Biochemist: The target is the GIY-YIG domain of UvrABC system protein C from Coxiella burnetii.

Target sequence: TGSGVYQIQDAQGKVIYVGKARNLQKRVSSYFRRQLDSKTQAMMAQVQSIQTTITRNENEALLLEASFIKQFRPRYNV

Starting nanobody, numbered sequentially along the chain: EVQLVESGGGVVQPGGSLRLSCAASGFDFSKRYMSWVRQAPGKGPEWVSSILGDGGNKYYADSVKGRFTISRDNSKNTLYLQMNSLRPEDTALYYCAREPTLNLEELRKSSQGTLVTVSS

The predicted pose of the binder on its target:
Amino acid sequence: TGSGVYQIQDAQGKVIYVGKARNLQKRVSSYFRRQLDSKTQAMMAQVQSIQTTITRNENEALLLEASFIKQFRPRYNV
Amino acid sequence: EVQLVESGGGVVQPGGSLRLSCAASGFDFSKRYMSWVRQAPGKGPEWVSSILGDGGNKYYADSVKGRFTISRDNSKNTLYLQMNSLRPEDTALYYCAREPTLNLEELRKSSQGTLVTVSS
Repeated sequence: TGSGVYQIQDAQGKVIYVGKARNLQKRVSSYFRRQLDSKTQAMMAQVQSIQTTITRNENEALLLEASFIKQFRPRYNV
Repeated sequence: EVQLVESGGGVVQPGGSLRLSCAASGFDFSKRYMSWVRQAPGKGPEWVSSILGDGGNKYYADSVKGRFTISRDNSKNTLYLQMNSLRPEDTALYYCAREPTLNLEELRKSSQGTLVTVSS
């Protein structure tokens, strides 16, 4: 329920999106509550699992998010 | 072509339990997250719970947390909802959904729902 970073993984275990949130539980659950735009729907059609990492604050989440994007180069991050 | 057949609804007293099942066909069930959506009499549809393809990540609406458990058996193409500590406000038609849609017309294209009535 704290701030942090989440990694969306496909059926092959590949990280296809990395995001950050002030409230991980709320952000991740929001993908399921409402109609999504077409890009997000395409991504969510591939999702197999989501991994979260809690951080101490938003600044740490921002840095970790950037590091994961550089490391994984996820398909759905611009 | 996509079909979702719900079962397990019925009439139960407050505090009781029911287990809903949803048999899925027409798509690769194991690669899609699945959801339960319900519609209470006179109200619009409400998202209840979702489960990711591998069955490890589960999400619940605040109104059902701690009472409902979503699960799936990918070998049987079946989605489940264990409902414990049922309350009258849980009375609704429960739909199985492949994506989190609140559009009843779209839900009803692939699914008929199963009715749960909680009343003394």

Structural biologist: The structures and binding outcomes here are all predictions, with no measurements behind them.

Biochemist: In the first round, is predicted binding worse or better with R32W and N57H?

Structural biologist: Far worse. In the starting binder, Arg32 rests against target Ala45, and Asn57 hydrogen-bonds to the backbone of target Ile50. With aromatic rings at both positions, the model finds no reliable binding arrangement. Either change could be responsible. The start remains the parent sequence, the one we build on.

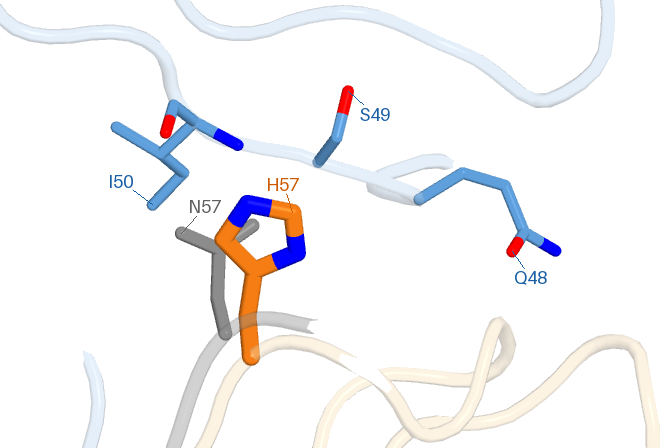
N57H beside target Gln48, Ser49 and Ile50, with the old side chain gray, the new one orange and target residues blue. Throughout, dashed lines are the polar contacts of just the one model drawn; the description keeps to bonds found in a majority of the models.

Biochemist: Give me a verdict on G53S with T101V: tighter, looser, or the same?

Structural biologist: About the same, by prediction. Binder Ser53 sits against target Gln48, which glycine only grazed, and Val101 brushes target Phe32, where threonine had no lasting contact. Binder Glu99 takes over from Arg32 at target Ala45, adding a hydrogen bond to its backbone. These shifts bring no net advantage, so neither change is kept.

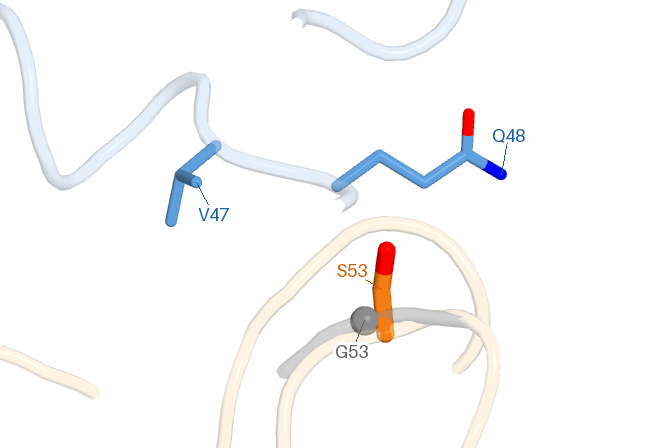
G53S with target Val47 and Gln48.

Biochemist: Up, down, or flat: what does T101G do to modelled binding?

Structural biologist: Up, slightly. Binder Thr101 had no steady partner, and Gly101 just reaches target Gln35. Nearby, binder Glu99 gains a hydrogen bond to target Gln41. Glycine allows backbone angles that threonine resists, so it may help this loop settle against the target. T101G joins the parent sequence.

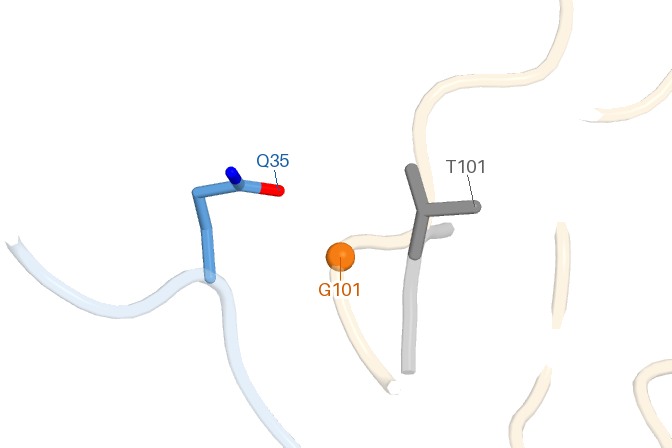
T101G with target Gln35.

Biochemist: Is binding expected to be worse or better with Y33T and N57Y?

Structural biologist: Far worse. Binder Tyr33 lay against target Phe32, Met44 and Val47, while Asn57 bonded to the backbone of target Ile50. The variant cannot be placed on the target with confidence. Threonine may be too small for that hydrophobic patch, or tyrosine too bulky to replace the asparagine, but this pair cannot tell us which. Both are dropped.

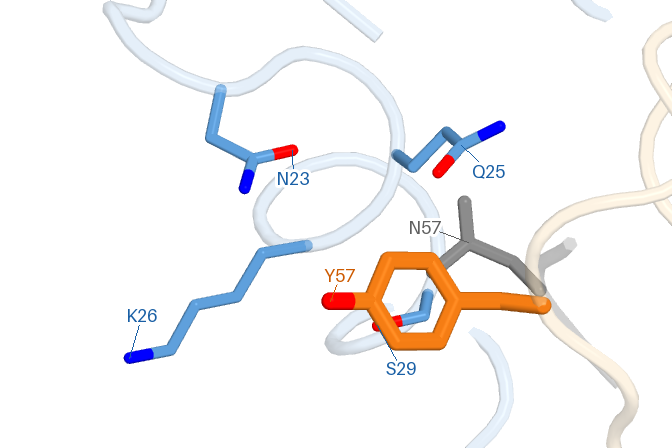
N57Y, with the old binder laid onto the new pose, near target Asn23, Gln25, Lys26 and Ser29.

Biochemist: And Y33L alone: tighter, looser, or the same?

Structural biologist: Looser, in the model. Binder Leu33 still meets target Phe32 and Met44 but loses Val47. Two hydrogen bonds also go, from the binder's Ser30 backbone to target Gln48 and from binder Asn57 to the target's Ile50 backbone. I infer that being hydrophobic is not enough here, and that the broad ring helps seat the binder. Tyr33 stays.

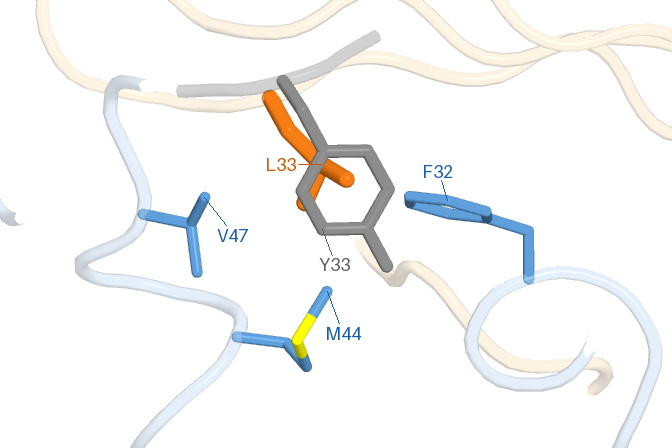
Y33L with target Phe32, Met44 and Val47.

Biochemist: Does N103S send predicted binding up or down, or leave it flat?

Structural biologist: Flat. Binder Asn103 only skimmed target Gln35, and serine has no consistent contact. A backbone hydrogen bond appears between binder Gly53 and target Gln48, while binder Arg32 and Glu99 lose their bonds to the target's Ala45 backbone and Gln41, respectively. The gain and losses may offset each other. The parent sequence stands.

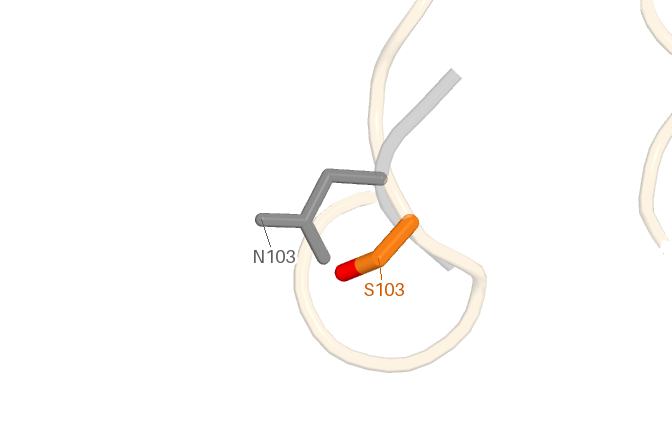
N103S, with no target residue close enough to draw.

Biochemist: Is it worse or better with Y59F and E99Q?

Structural biologist: Neither; computed binding is about unchanged. Binder Phe59 keeps the tyrosine's contacts with target Val28 and Phe32 and adds Ser29. Binder Gln99 loses the glutamate's hydrogen bond to target Gln41, only brushing that residue and Ala45, while binder Gly53 gains a backbone bond to target Gln48. The ring at 59 may matter more than its hydroxyl, though paired changes can mask each other. Neither is carried forward.

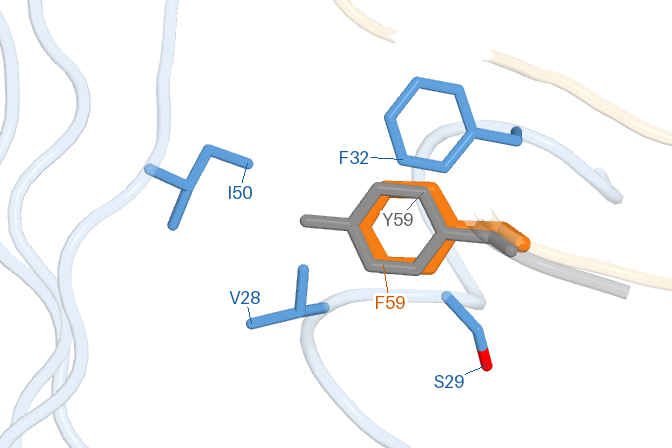
Y59F with target Val28, Ser29, Phe32 and Ile50.

Biochemist: Your verdict on G53P: tighter, looser, or the same?

Structural biologist: Tighter, by prediction. Binder Gly53 hardly reached target Val47 and Gln48, whereas the proline ring sits against both. The gain comes despite lost hydrogen bonds from binder Ser30 to target Gln48 and from binder Arg32 to target Ala45. Proline adds nonpolar surface and restricts the backbone, either of which may help in this particular sequence. G53P enters the parent sequence.

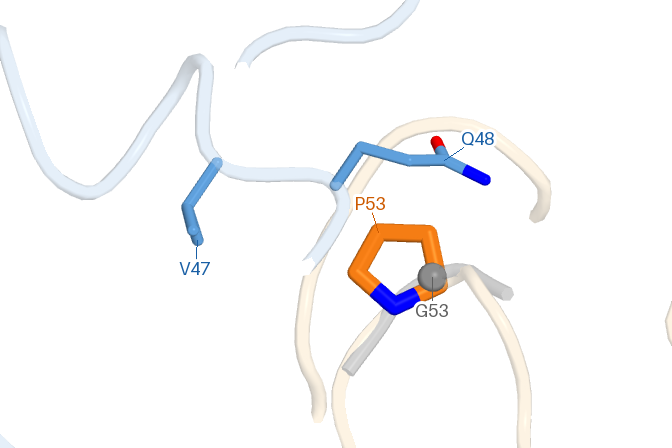
G53P with target Val47 and Gln48.

Biochemist: Up, down, or flat for P53S?

Structural biologist: Predicted binding goes down. Binder Ser53 makes only glancing contact with target Val47 and Gln48, and neighboring binder Leu52 loses its hold on target Val47. Binder Arg32 recovers its bond to the target's Ala45 backbone, but here that apparently does not make up for the lost packing. Pro53 stays.

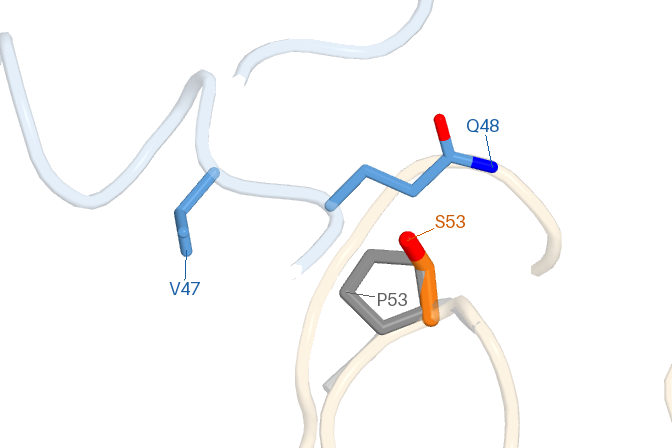
P53S with target Val47 and Gln48.

Biochemist: Is modelled binding worse or better with L52M?

Structural biologist: Worse. Binder Leu52 nestles among target Phe32, Val47, Gln48, Ser49 and Ile50, and methionine retains only Phe32 and Val47. Binder Pro53 also slips off target Val47, and binder Arg32 off target Ala45. Both side chains are hydrophobic, so shape is the likely issue: branched leucine seems to fit beside the target's strand better than flexible, unbranched methionine. We keep Leu52.

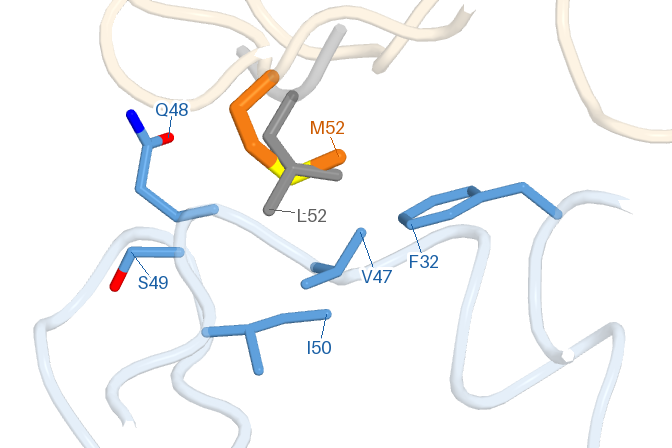
L52M with target Phe32, Val47, Gln48, Ser49 and Ile50.

Biochemist: Does P100N come out tighter, looser, or the same?

Structural biologist: Tighter, in the prediction. Binder Pro100 lightly touched target Tyr31, Phe32 and Arg34. Asn100 lies against target Phe32 and hydrogen-bonds to the backbone of target Arg34, and the backbone of binder Leu102 gains a bond to target Gln35. Unlike proline, asparagine can donate hydrogen bonds, which may help this version of the binder engage the target's loop. P100N goes into the parent sequence.

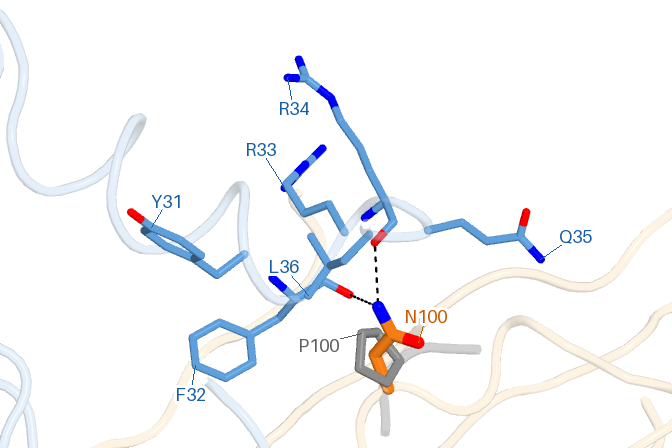
P100N with target Tyr31, Phe32, Arg33, Arg34, Gln35 and Leu36.

Biochemist: How about G56I with E106D: up, down, or flat?

Structural biologist: Up, as computed. Neither binder position has a steady target contact before or after, so direct contacts do not explain it. Elsewhere, binder Asp54 gains a backbone-to-backbone hydrogen bond with target Gln48 and leans on target Ser49. An indirect adjustment of that binder loop is plausible, but neither change can be credited alone. Both join the parent sequence.

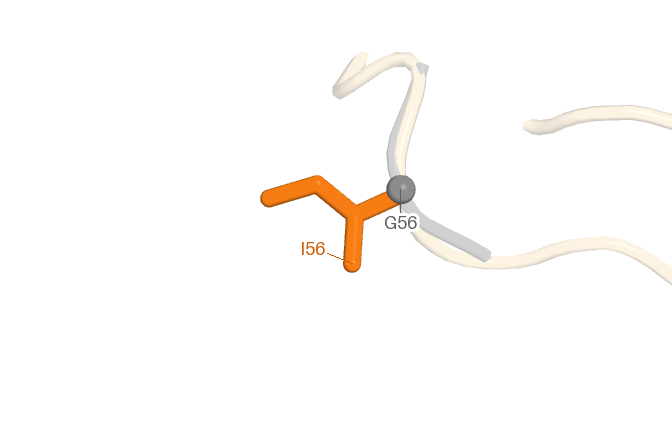
G56I, with no target residue close enough to draw.

Biochemist: With those in place, is binding worse or better with P53G?

Structural biologist: Neither; it is predicted to be about unchanged. Glycine gives up the proline's packing on target Val47 and Gln48, just grazing the latter. However, binder Ser30 and Arg32 regain their hydrogen bonds to target Gln48 and Ala45, and binder Lys31 meets target Ala11. Proline's earlier advantage therefore seems to depend on the surrounding sequence. With no gain from the swap, Pro53 remains.

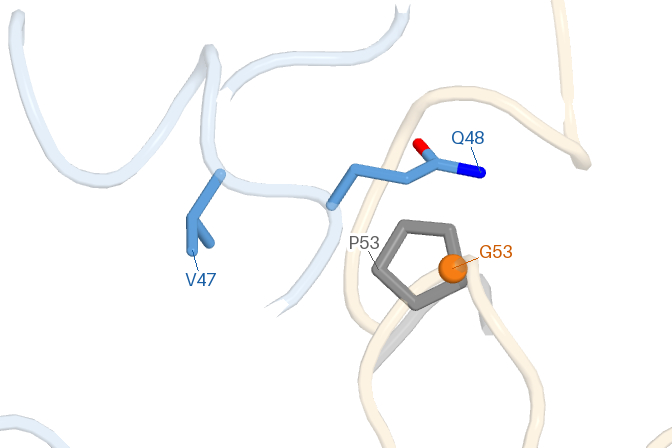
P53G with target Val47 and Gln48.

Biochemist: And D28T with P53S: tighter, looser, or the same?

Structural biologist: The same, roughly, in the model. Binder position 28 makes no stable contact either way. Binder Ser53 keeps the packing on target Gln48 and hydrogen-bonds to the backbone of target Val47 instead of resting against that residue. Binder Asp54 adds packing on target Gln48, and binder Arg32 bonds to the target's Ala45 backbone. These contacts may be why serine is tolerated this time, though a contribution from D28T cannot be excluded. Neither change is kept.

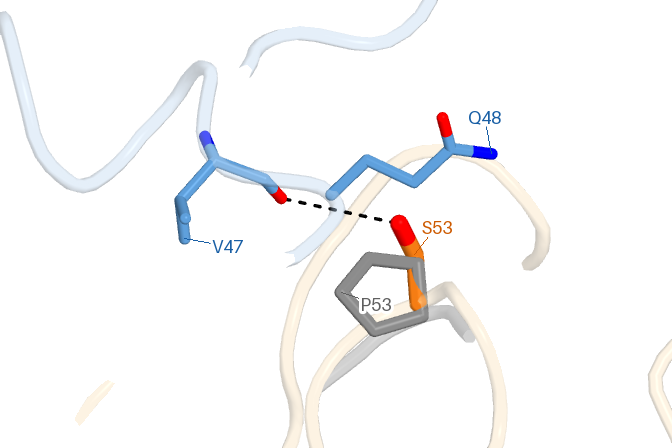
P53S with target Val47 and Gln48.

Biochemist: Is predicted binding up, down, or flat with N100P?

Structural biologist: Flat. Binder position 100 gives up target Phe32 and the bond to the target's Arg34 backbone, and binder Leu102 loses target Arg34 and Gln35. In exchange, the proline settles against target Leu36 and Gln41, and binder Tyr59 reaches target Ser29. The loop appears to have another, comparable way to sit in this sequence. Asn100 stays.

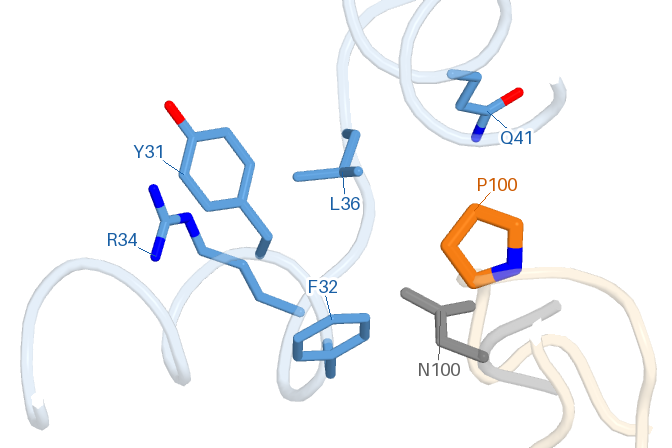
N100P with target Tyr31, Phe32, Arg34, Leu36 and Gln41.

Biochemist: Is binding expected to be worse or better with L52H?

Structural biologist: Far worse. Binder Leu52 bridged target Phe32 and the stretch from Val47 to Ile50, and with histidine no dependable pose emerges. A flat, more polar ring probably suits this site poorly. Together with the methionine round, that suggests a need for both leucine's shape and its hydrophobicity. The parent sequence is unchanged.

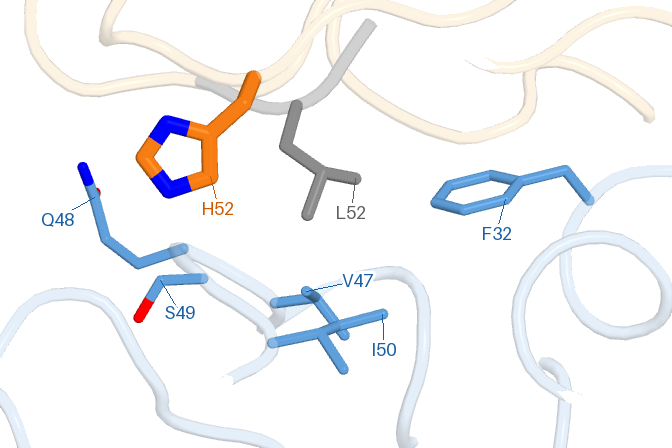
L52H with target Phe32, Val47, Gln48, Ser49 and Ile50.

Biochemist: Which design ranks best overall?

Structural biologist: The one carrying G53P, G56I, P100N, T101G and E106D. It is predicted to bind far better than the start, and its interface is modelled with confidence.

Its sequence: EVQLVESGGGVVQPGGSLRLSCAASGFDFSKRYMSWVRQAPGKGPEWVSSILPDGINKYYADSVKGRFTISRDNSKNTLYLQMNSLRPEDTALYYCARENGLNLEDLRKSSQGTLVTVSS

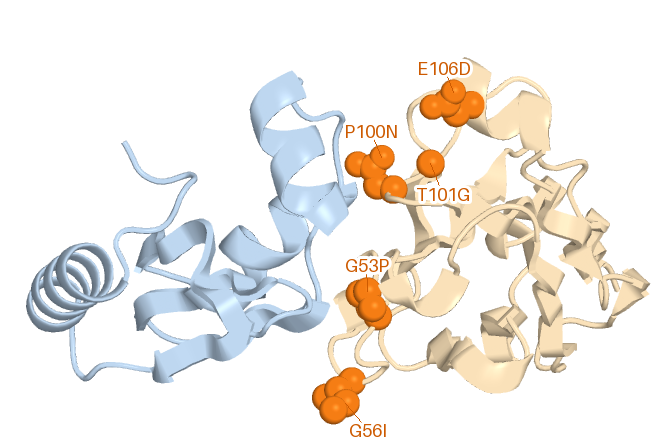
The whole final complex, with the target pale blue, the binder pale orange and side chains that differ from the start as orange spheres.

Biochemist: So what does this target want from a binder?

Structural biologist: The predictions favor close packing around target Phe32, supplied by binder Tyr33, Trp47, Ser50, Leu52 and Tyr59. The clearest preferences are tyrosine at 33, reaching across to target Met44 and Val47, and leucine at 52, fitted against the target's strand. Either tyrosine or phenylalanine appears acceptable at 59, while binder positions 47 and 50 are never varied.

Around that core, the favored design hydrogen-bonds to the target's backbone: binder Asp54 to target Gln48, Asn57 to target Ile50, and Asn100 to target Arg34. In the binder's loops, Gly101 helps slightly, and Pro53 and Asn100 each help in one setting but are replaceable in another. Ile56 and Asp106 are favored when introduced together, without any steady contact of their own.

The predictions argue against shrinking binder Tyr33 or putting methionine or histidine at 52. Aromatic rings at 57 also deserve caution, although both such variants carry a second change. A new contact is no guarantee of better predicted binding, because it often comes at the cost of another.